Client: The surface my minibinder covers combines helices bearing arginine and lysine with proline-containing loops. It belongs to a DUF2399 domain-containing protein from Actinomycetes.

The target sequence is: MRARADLGLVTHVTVQEWRAAAERPWAVAGQDVFACENPQVLQAAARAGTSTPLLCTSGNPATVALYALDRLIADGVTVRYHGDFDVAGIRMAKRLFDRGVRPWRYSAGDYLDAVVSARLPLGGPVPDTPWSPGLAEAMREHQVAVHEEAVLALLLDDLNR

The 86-residue starting binder is: MLKVKQILKEEDKDEIFVHYKARNFIIEVAYDKLGNYYISEVWQQIGDEFILEDEVIKPVKREPTLDEIKEIAQKLLNKVAKRLGQ

Predicted complex (target, then binder):
Amino acid sequence: MRARADLGLVTHVTVQEWRAAAERPWAVAGQDVFACENPQVLQAAARAGTSTPLLCTSGNPATVALYALDRLIADGVTVRYHGDFDVAGIRMAKRLFDRGVRPWRYSAGDYLDAVVSARLPLGGPVPDTPWSPGLAEAMREHQVAVHEEAVLALLLDDLNR
Amino acid sequence: MLKVKQILKEEDKDEIFVHYKARNFIIEVAYDKLGNYYISEVWQQIGDEFILEDEVIKPVKREPTLDEIKEIAQKLLNKVAKRLGQ
């Protein structure tokens, strides 16, 4: 079985694979790409054969991921990010959105739709969420974390467009 | 002895986030102003991969100064480097 990289087109990448790719730009000005926190999303997208560009930020220091996304935005790419609905995820998302990354299914409504079946405890105080002010309020009220895996089917639906 | 060098500092109303480097180690310290705690992590780069070598989460009574944050980063790196024989 041939790796996707052998075909000269790399659609779903980790930050490390993106950094190592030298010969052709993964994304160009005017293009929309998606970013996810967990490798399970990347693996599922690859298994499903989706053609929408997806970058996974996990497995790296936060600063390495921030640098990669800064480069894409400087190149004129629109980047849309989904992460876990937990305190750490909100902090990472805030750092990304402050840099011009856009939310991807990361609103109060998205959380409220997912939280009804979740039971993971929220592990601390949630900062404000200026991209969706009701999100922080909902998380503080419910005290439940929601990980990306719980909404995987919805994320894959978006990537199949 | 490996000495940390500040690469990046970001601060807003919710946090102070500082990135340090020493040789092939990356050290990140994030102080959470809302919860009055910090998370510090030491990563080691080996080739194209990063390995999280240690993570400390610790409450504090007041916001640390930038010098104190650098000391937190240095202490965690020293611990990791000693454990790894470096």

Consultant: The structures and the changes in binding all come from computation, with no measurement to confirm them. Each mutant is compared with the working design, the best so far, which at first is your starting binder.

Client: What do E10L and E15D do together, in the binder's first and second strands?

Consultant: Computed binding stays about level, so neither is kept. Binder position 10 trades its salt bridge with target R99 for packing against R95. The shorter D15 still pairs with target R95 and also reaches R91, so either acid seems workable there.

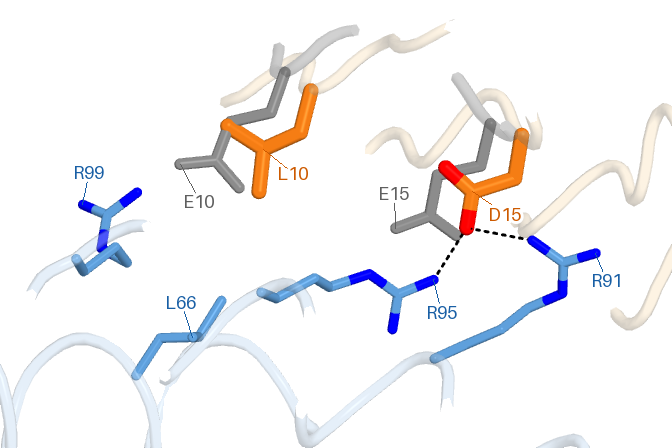
E10L and E15D near target L66, R91, R95 and R99, with old side chains gray, new ones orange and target residues blue. Only one of the repeated predictions is pictured each time, with dashes for its possible hydrogen bonds; only those that persist from model to model count as bonds in the text.

Client: How about L34F in a loop, with W43S in strand 4?

Consultant: The modelled interaction gets much weaker. Binder L34 rests against target P125 and P127, whereas F34 keeps only P125. Binder W43 covers target G59, N60 and P61, but serine just grazes P61. Losing that broad ring is a plausible cause, though the two effects cannot be separated.

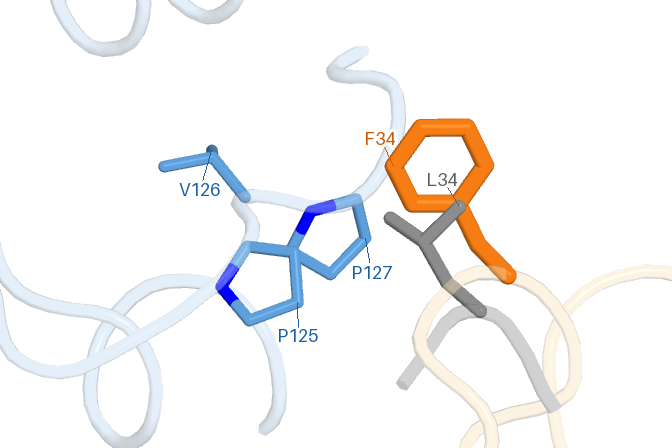
L34F beside target P125, V126 and P127.

Client: And E28R, in strand 3?

Consultant: It is computed to be highly unfavorable. Binder E28 lies against target P61, A62 and T63, hydrogen bonding to the backbone of the latter two and to the T63 side chain. The mutant cannot be placed reliably. Arginine is longer and donates hydrogen bonds where glutamate accepts them, which probably spoils the fit.

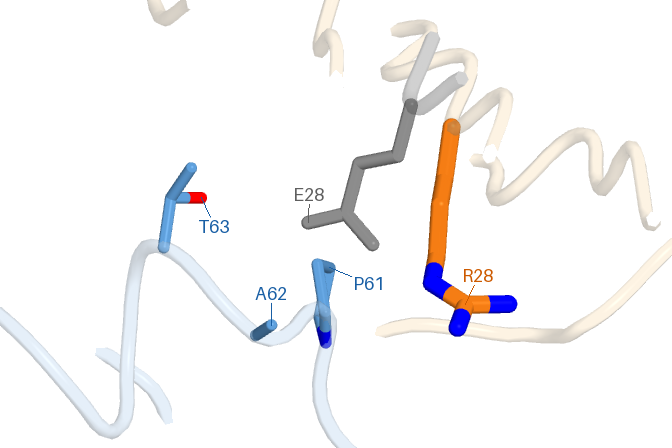
E28R with target P61, A62 and T63.

Client: What happens with D12P in strand 1 and Y37F in strand 4?

Consultant: Computed binding drops sharply. Proline removes binder D12's salt bridge to target K94. F37 settles against target P125, but binder L34 loses that contact and binder D14 leaves target P127. Proline may distort the strand, although this pair does not isolate its effect.

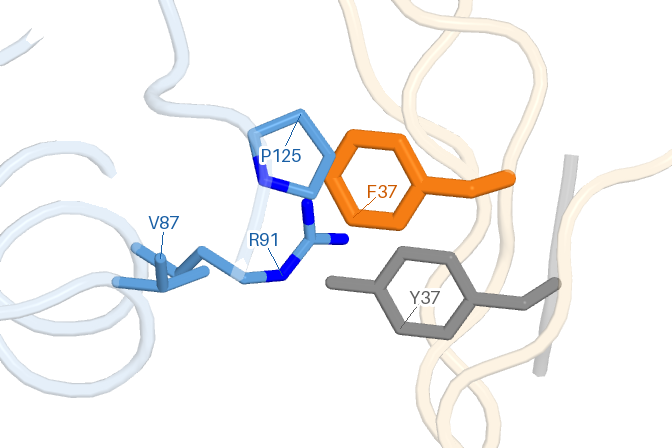
Y37F among target V87, R91 and P125.

Client: What about the loop substitution K13F, with Q45H in strand 4?

Consultant: The modelled interaction weakens. Binder K13 forms a salt bridge with target D128, while phenylalanine finds no lasting partner. Position 45 only brushes target R19 before and after, so the lost charge pair is the likelier explanation.

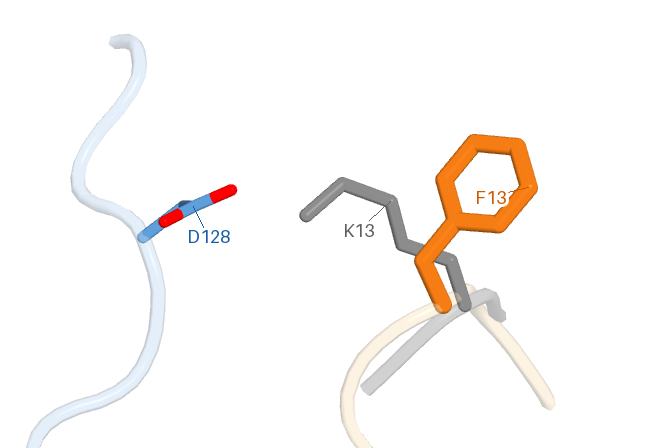
K13F and target D128.

Client: How does E28D fare?

Consultant: Computed binding goes down a long way. Of binder E28's packing and hydrogen bonds, aspartate retains only the bond to the backbone of target A62. The charge is the same but the side chain is one carbon shorter, which suggests that reach is crucial here.

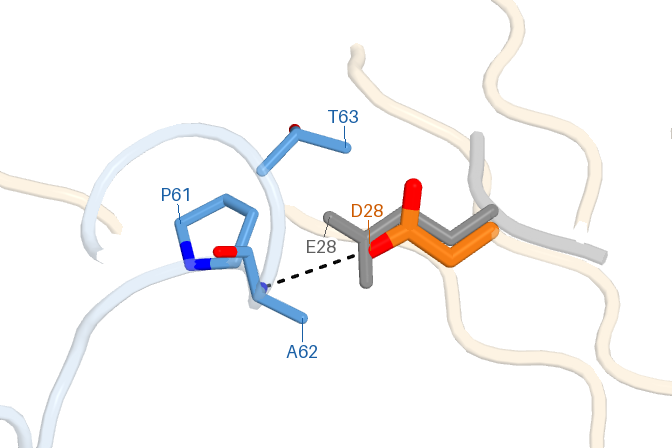
E28D alongside target P61, A62 and T63.

Client: Suppose D32E in strand 3 comes with F50R in strand 5?

Consultant: That is computed to be very unfavorable. In the working design, binder D32 pairs with target R91, and binder F50 lies on target P61 and V64. The mutant's placement is too uncertain to give new contacts. Arginine would seem a poor match for that nonpolar patch, but the longer acid could also contribute.

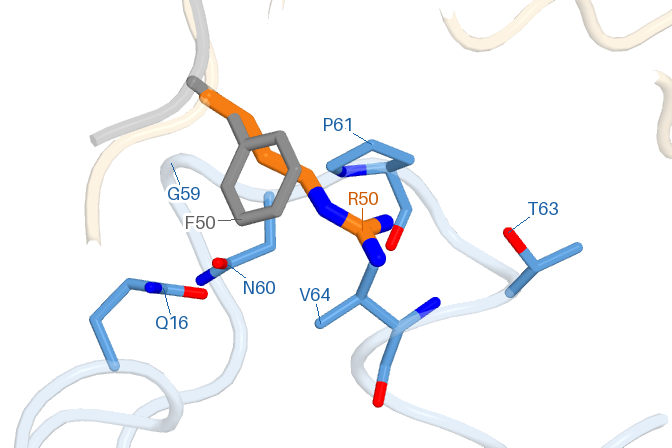
F50R laid onto the earlier design's pose, near target Q16, G59, N60, P61, T63 and V64.

Client: What does E15L do alone?

Consultant: It makes the modelled interaction far weaker. Leucine leans on target R91 but cannot form the salt bridge binder E15 makes with R95. Binder E10 picks up R95, apparently without compensating, so an acid at position 15 itself seems to matter.

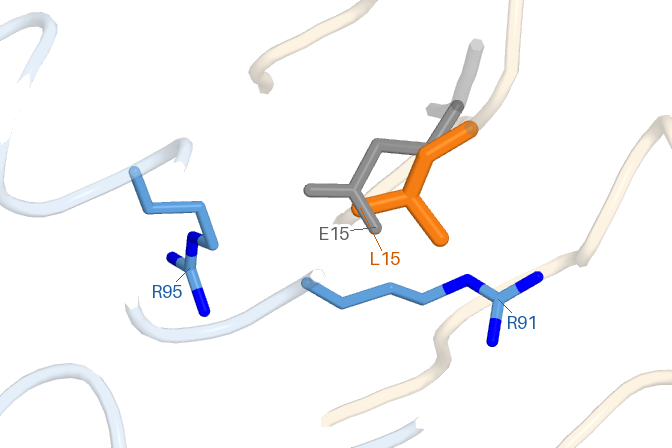
E15L next to target R91 and R95.

Client: And the loop substitution D14E together with E15W?

Consultant: Computed binding falls steeply. Binder E14 keeps target K94 and P127, adding a salt bridge to R91 and a hydrogen bond to the backbone of D128, though it approaches that residue's like charge. Meanwhile, binder K13 loses D128, and W15 rests on R91 without the R95 salt bridge. The losses appear to outweigh the additions.

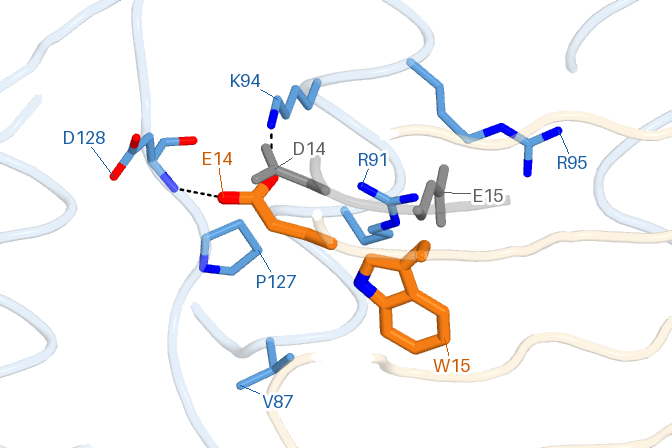
D14E and E15W with target V87, R91, K94, R95, P127 and D128.

Client: What about D14Y by itself?

Consultant: The substitution is computed to be strongly unfavorable. Binder D14 pairs with target K94 and sits against P127, while the tyrosine mutant has no dependable bound arrangement. Lost charge or added bulk in this loop could be responsible.

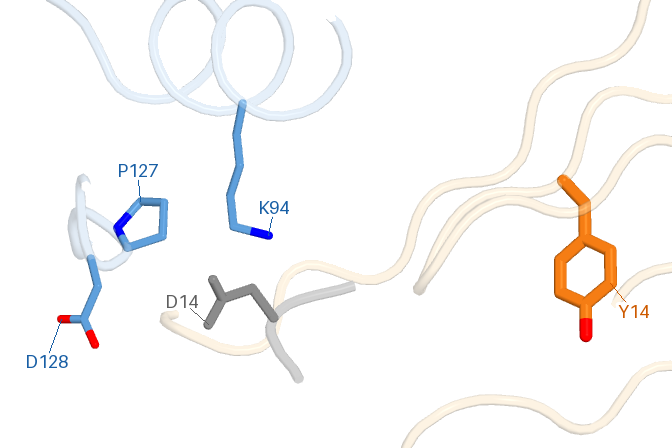
D14Y overlaid on the earlier design's pose, beside target K94, P127 and D128.

Client: How do E15K and F17Q behave, both in strand 2?

Consultant: The modelled interaction gets weaker. K15 puts a positive charge beside target R95, replacing a salt bridge. Q17 keeps F17's contact with R95 but loses target T63. Binder E10 and H19 form new polar contacts with R95, which may cushion the charge reversal.

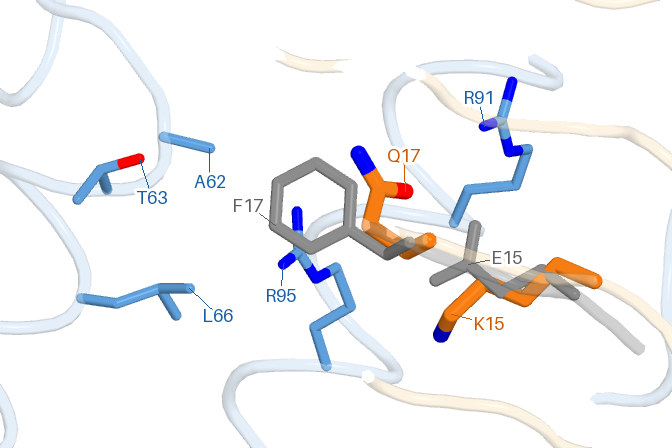
E15K and F17Q near target A62, T63, L66, R91 and R95.

Client: What is the effect of E55K, in strand 5?

Consultant: Computed binding goes up, and this mutant becomes the working design. Neither side chain touches the target consistently, so direct contacts do not explain the gain. A change in the binder's own charge balance is one possibility.

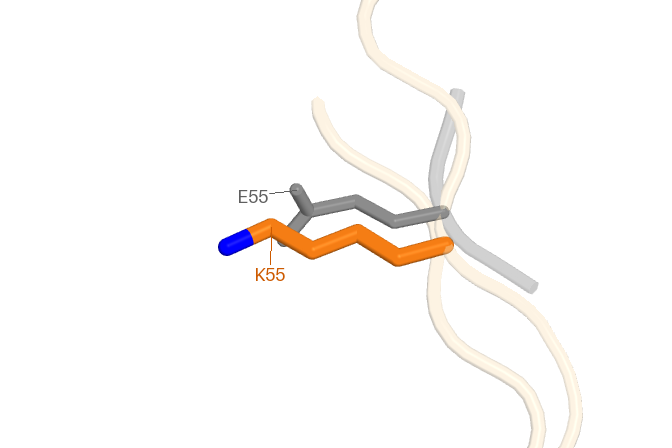
E55K, with no target residue close enough to be drawn.

Client: With K55 in place, what does F17W do?

Consultant: It is computed to be unfavorable. The larger ring keeps target R95 and reaches A62 and L66, but leaves T63. Binder E28 loses its hydrogen bond to the T63 side chain, and binder H19 loses the contact it has with target Y67 in this working design. Tryptophan may be crowding its neighbors.

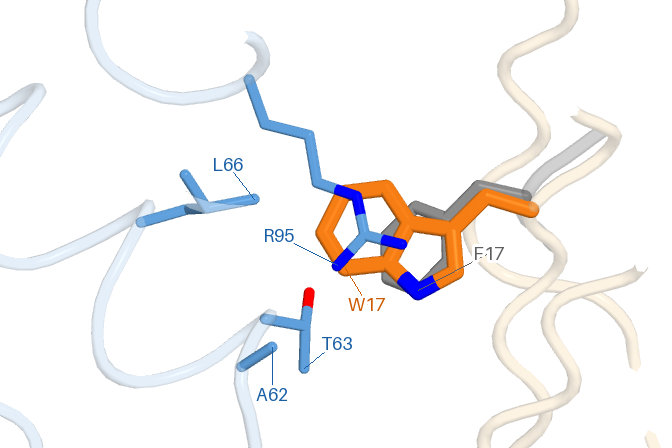
F17W among target A62, T63, L66 and R95.

Client: And two loop substitutions, D14S and L34E?

Consultant: Computed binding declines. Here binder D14 has a backbone hydrogen bond with target R91 and lies against P127, whereas serine merely skims P127. E34 retains target P125 but also gives up P127. Despite new hydrogen bonds elsewhere, uncovering that proline may be costly.

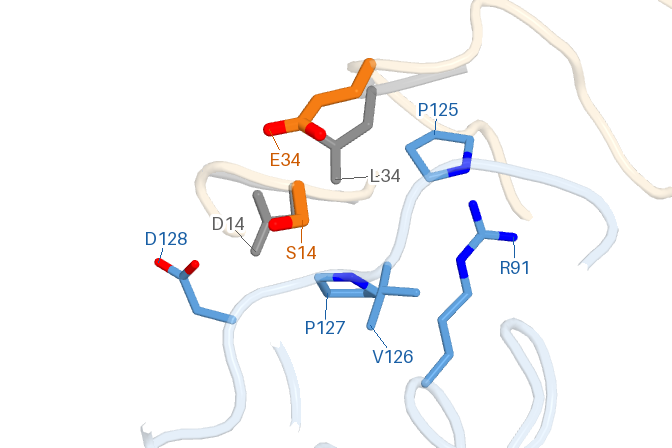
D14S and L34E by target R91, P125, V126, P127 and D128.

Client: What comes of E10V?

Consultant: The modelled interaction is essentially unchanged, and the working design keeps E10. Valine scarcely reaches target R99, so the salt bridge is gone. Together with the earlier mutant containing E10L, this suggests that the pairing contributes little.

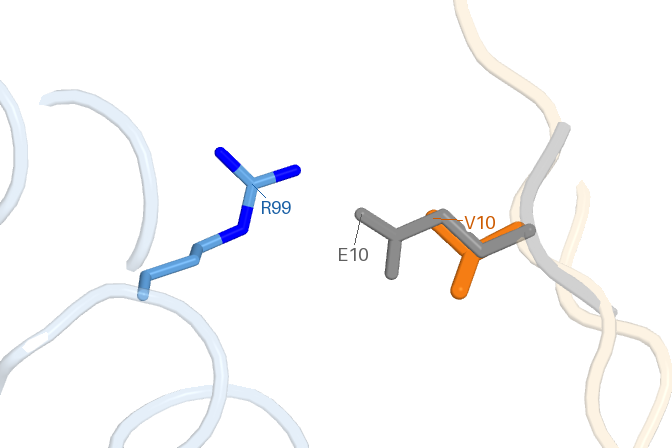
E10V and target R99.

Client: How about L34S with D48N, both in loops?

Consultant: The pair is computed to be unfavorable. S34 no longer holds target P125 and P127, and N48 only grazes target Q16 and A20, where D48 rests on A20. Binder H19 also loses target Y67. Serine is probably too small and polar for the prolines, but its share is not isolated.

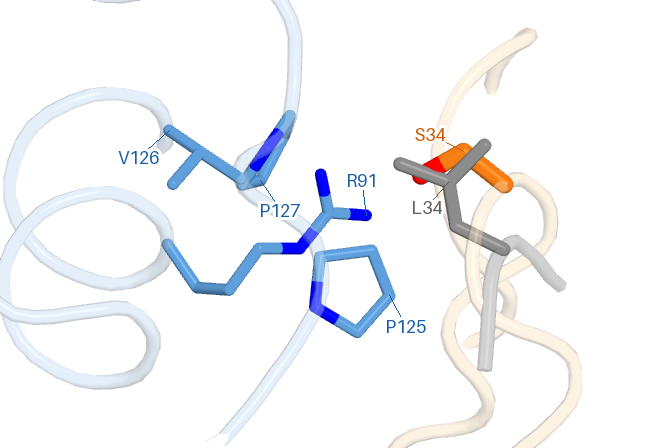
L34S near target R91, P125, V126 and P127.

Client: What if F17E is combined with F50S?

Consultant: The modelled interaction becomes much weaker. E17 gains a salt bridge with target R95 but loses T63. Binder F50, here spanning target R19, N60, P61 and V64, gives way to a serine hydrogen bonded to N60. These polar contacts seem a poor replacement for the aromatic surfaces.

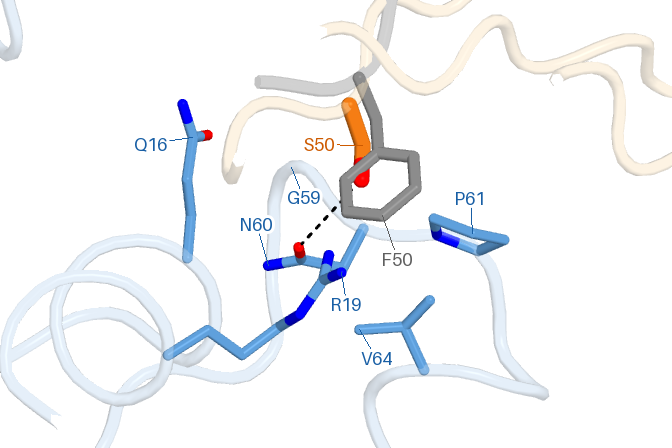
F50S with target Q16, R19, G59, N60, P61 and V64.

Client: And H19A in strand 2, with I57K in strand 5?

Consultant: Computed binding rises, and both substitutions are carried forward. Alanine stays against target T63 while giving up histidine's packing and hydrogen bond with Y67. Binder F17 and E28 also lose their packing against T63, and position 57 has no persistent target contact either way. The contacts do not account for the gain, and neither substitution can take sole credit.

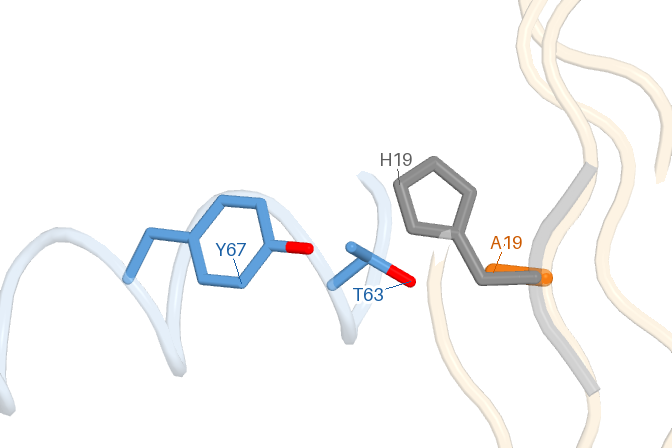
H19A beside target T63 and Y67.

Client: Which design is best overall?

Consultant: The one carrying H19A, E55K and I57K. Its predicted binding is far stronger than the starting binder's, and its interface is modelled with confidence.

Its sequence is: MLKVKQILKEEDKDEIFVAYKARNFIIEVAYDKLGNYYISEVWQQIGDEFILEDKVKKPVKREPTLDEIKEIAQKLLNKVAKRLGQ

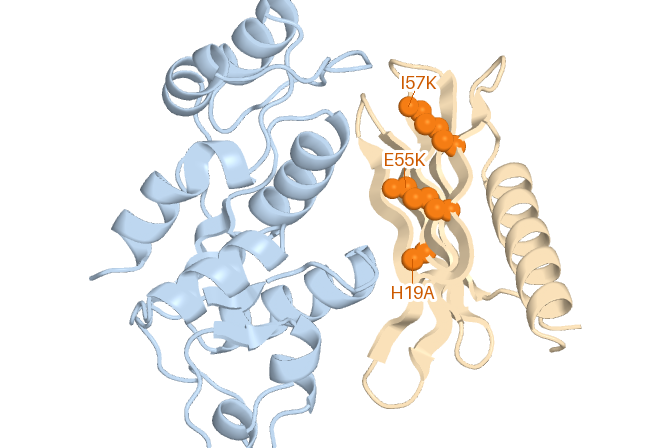
The whole final complex, with the target pale blue, the binder pale orange and side chains that differ from the start as orange spheres.

Client: So what does this target want from a binder?

Consultant: The predictions favor glutamate at binder position 28, long enough to hydrogen bond with target A62 and T63. They also favor an acid at 15 facing target R95, aspartate at 14 beside P127, and phenylalanine over tryptophan at 17. Single substitutions support each of these.

With less certainty, because the evidence comes from pairs, they favor aromatic binder W43 and F50 around target P61, and binder L34 against target P125 and P127. The same goes for binder D12, K13 and D32, which pair with target K94, D128 and R91 respectively. Binder position 10 tolerates nonpolar replacement. Lysine is favored at 55, away from the interface, as is alanine at 19 combined with lysine at 57.

The predictions argue against shortening E28 or reversing its charge, removing the acids at 14 and 15, and exchanging the nonpolar side chains that cover the target's prolines for small polar or charged ones.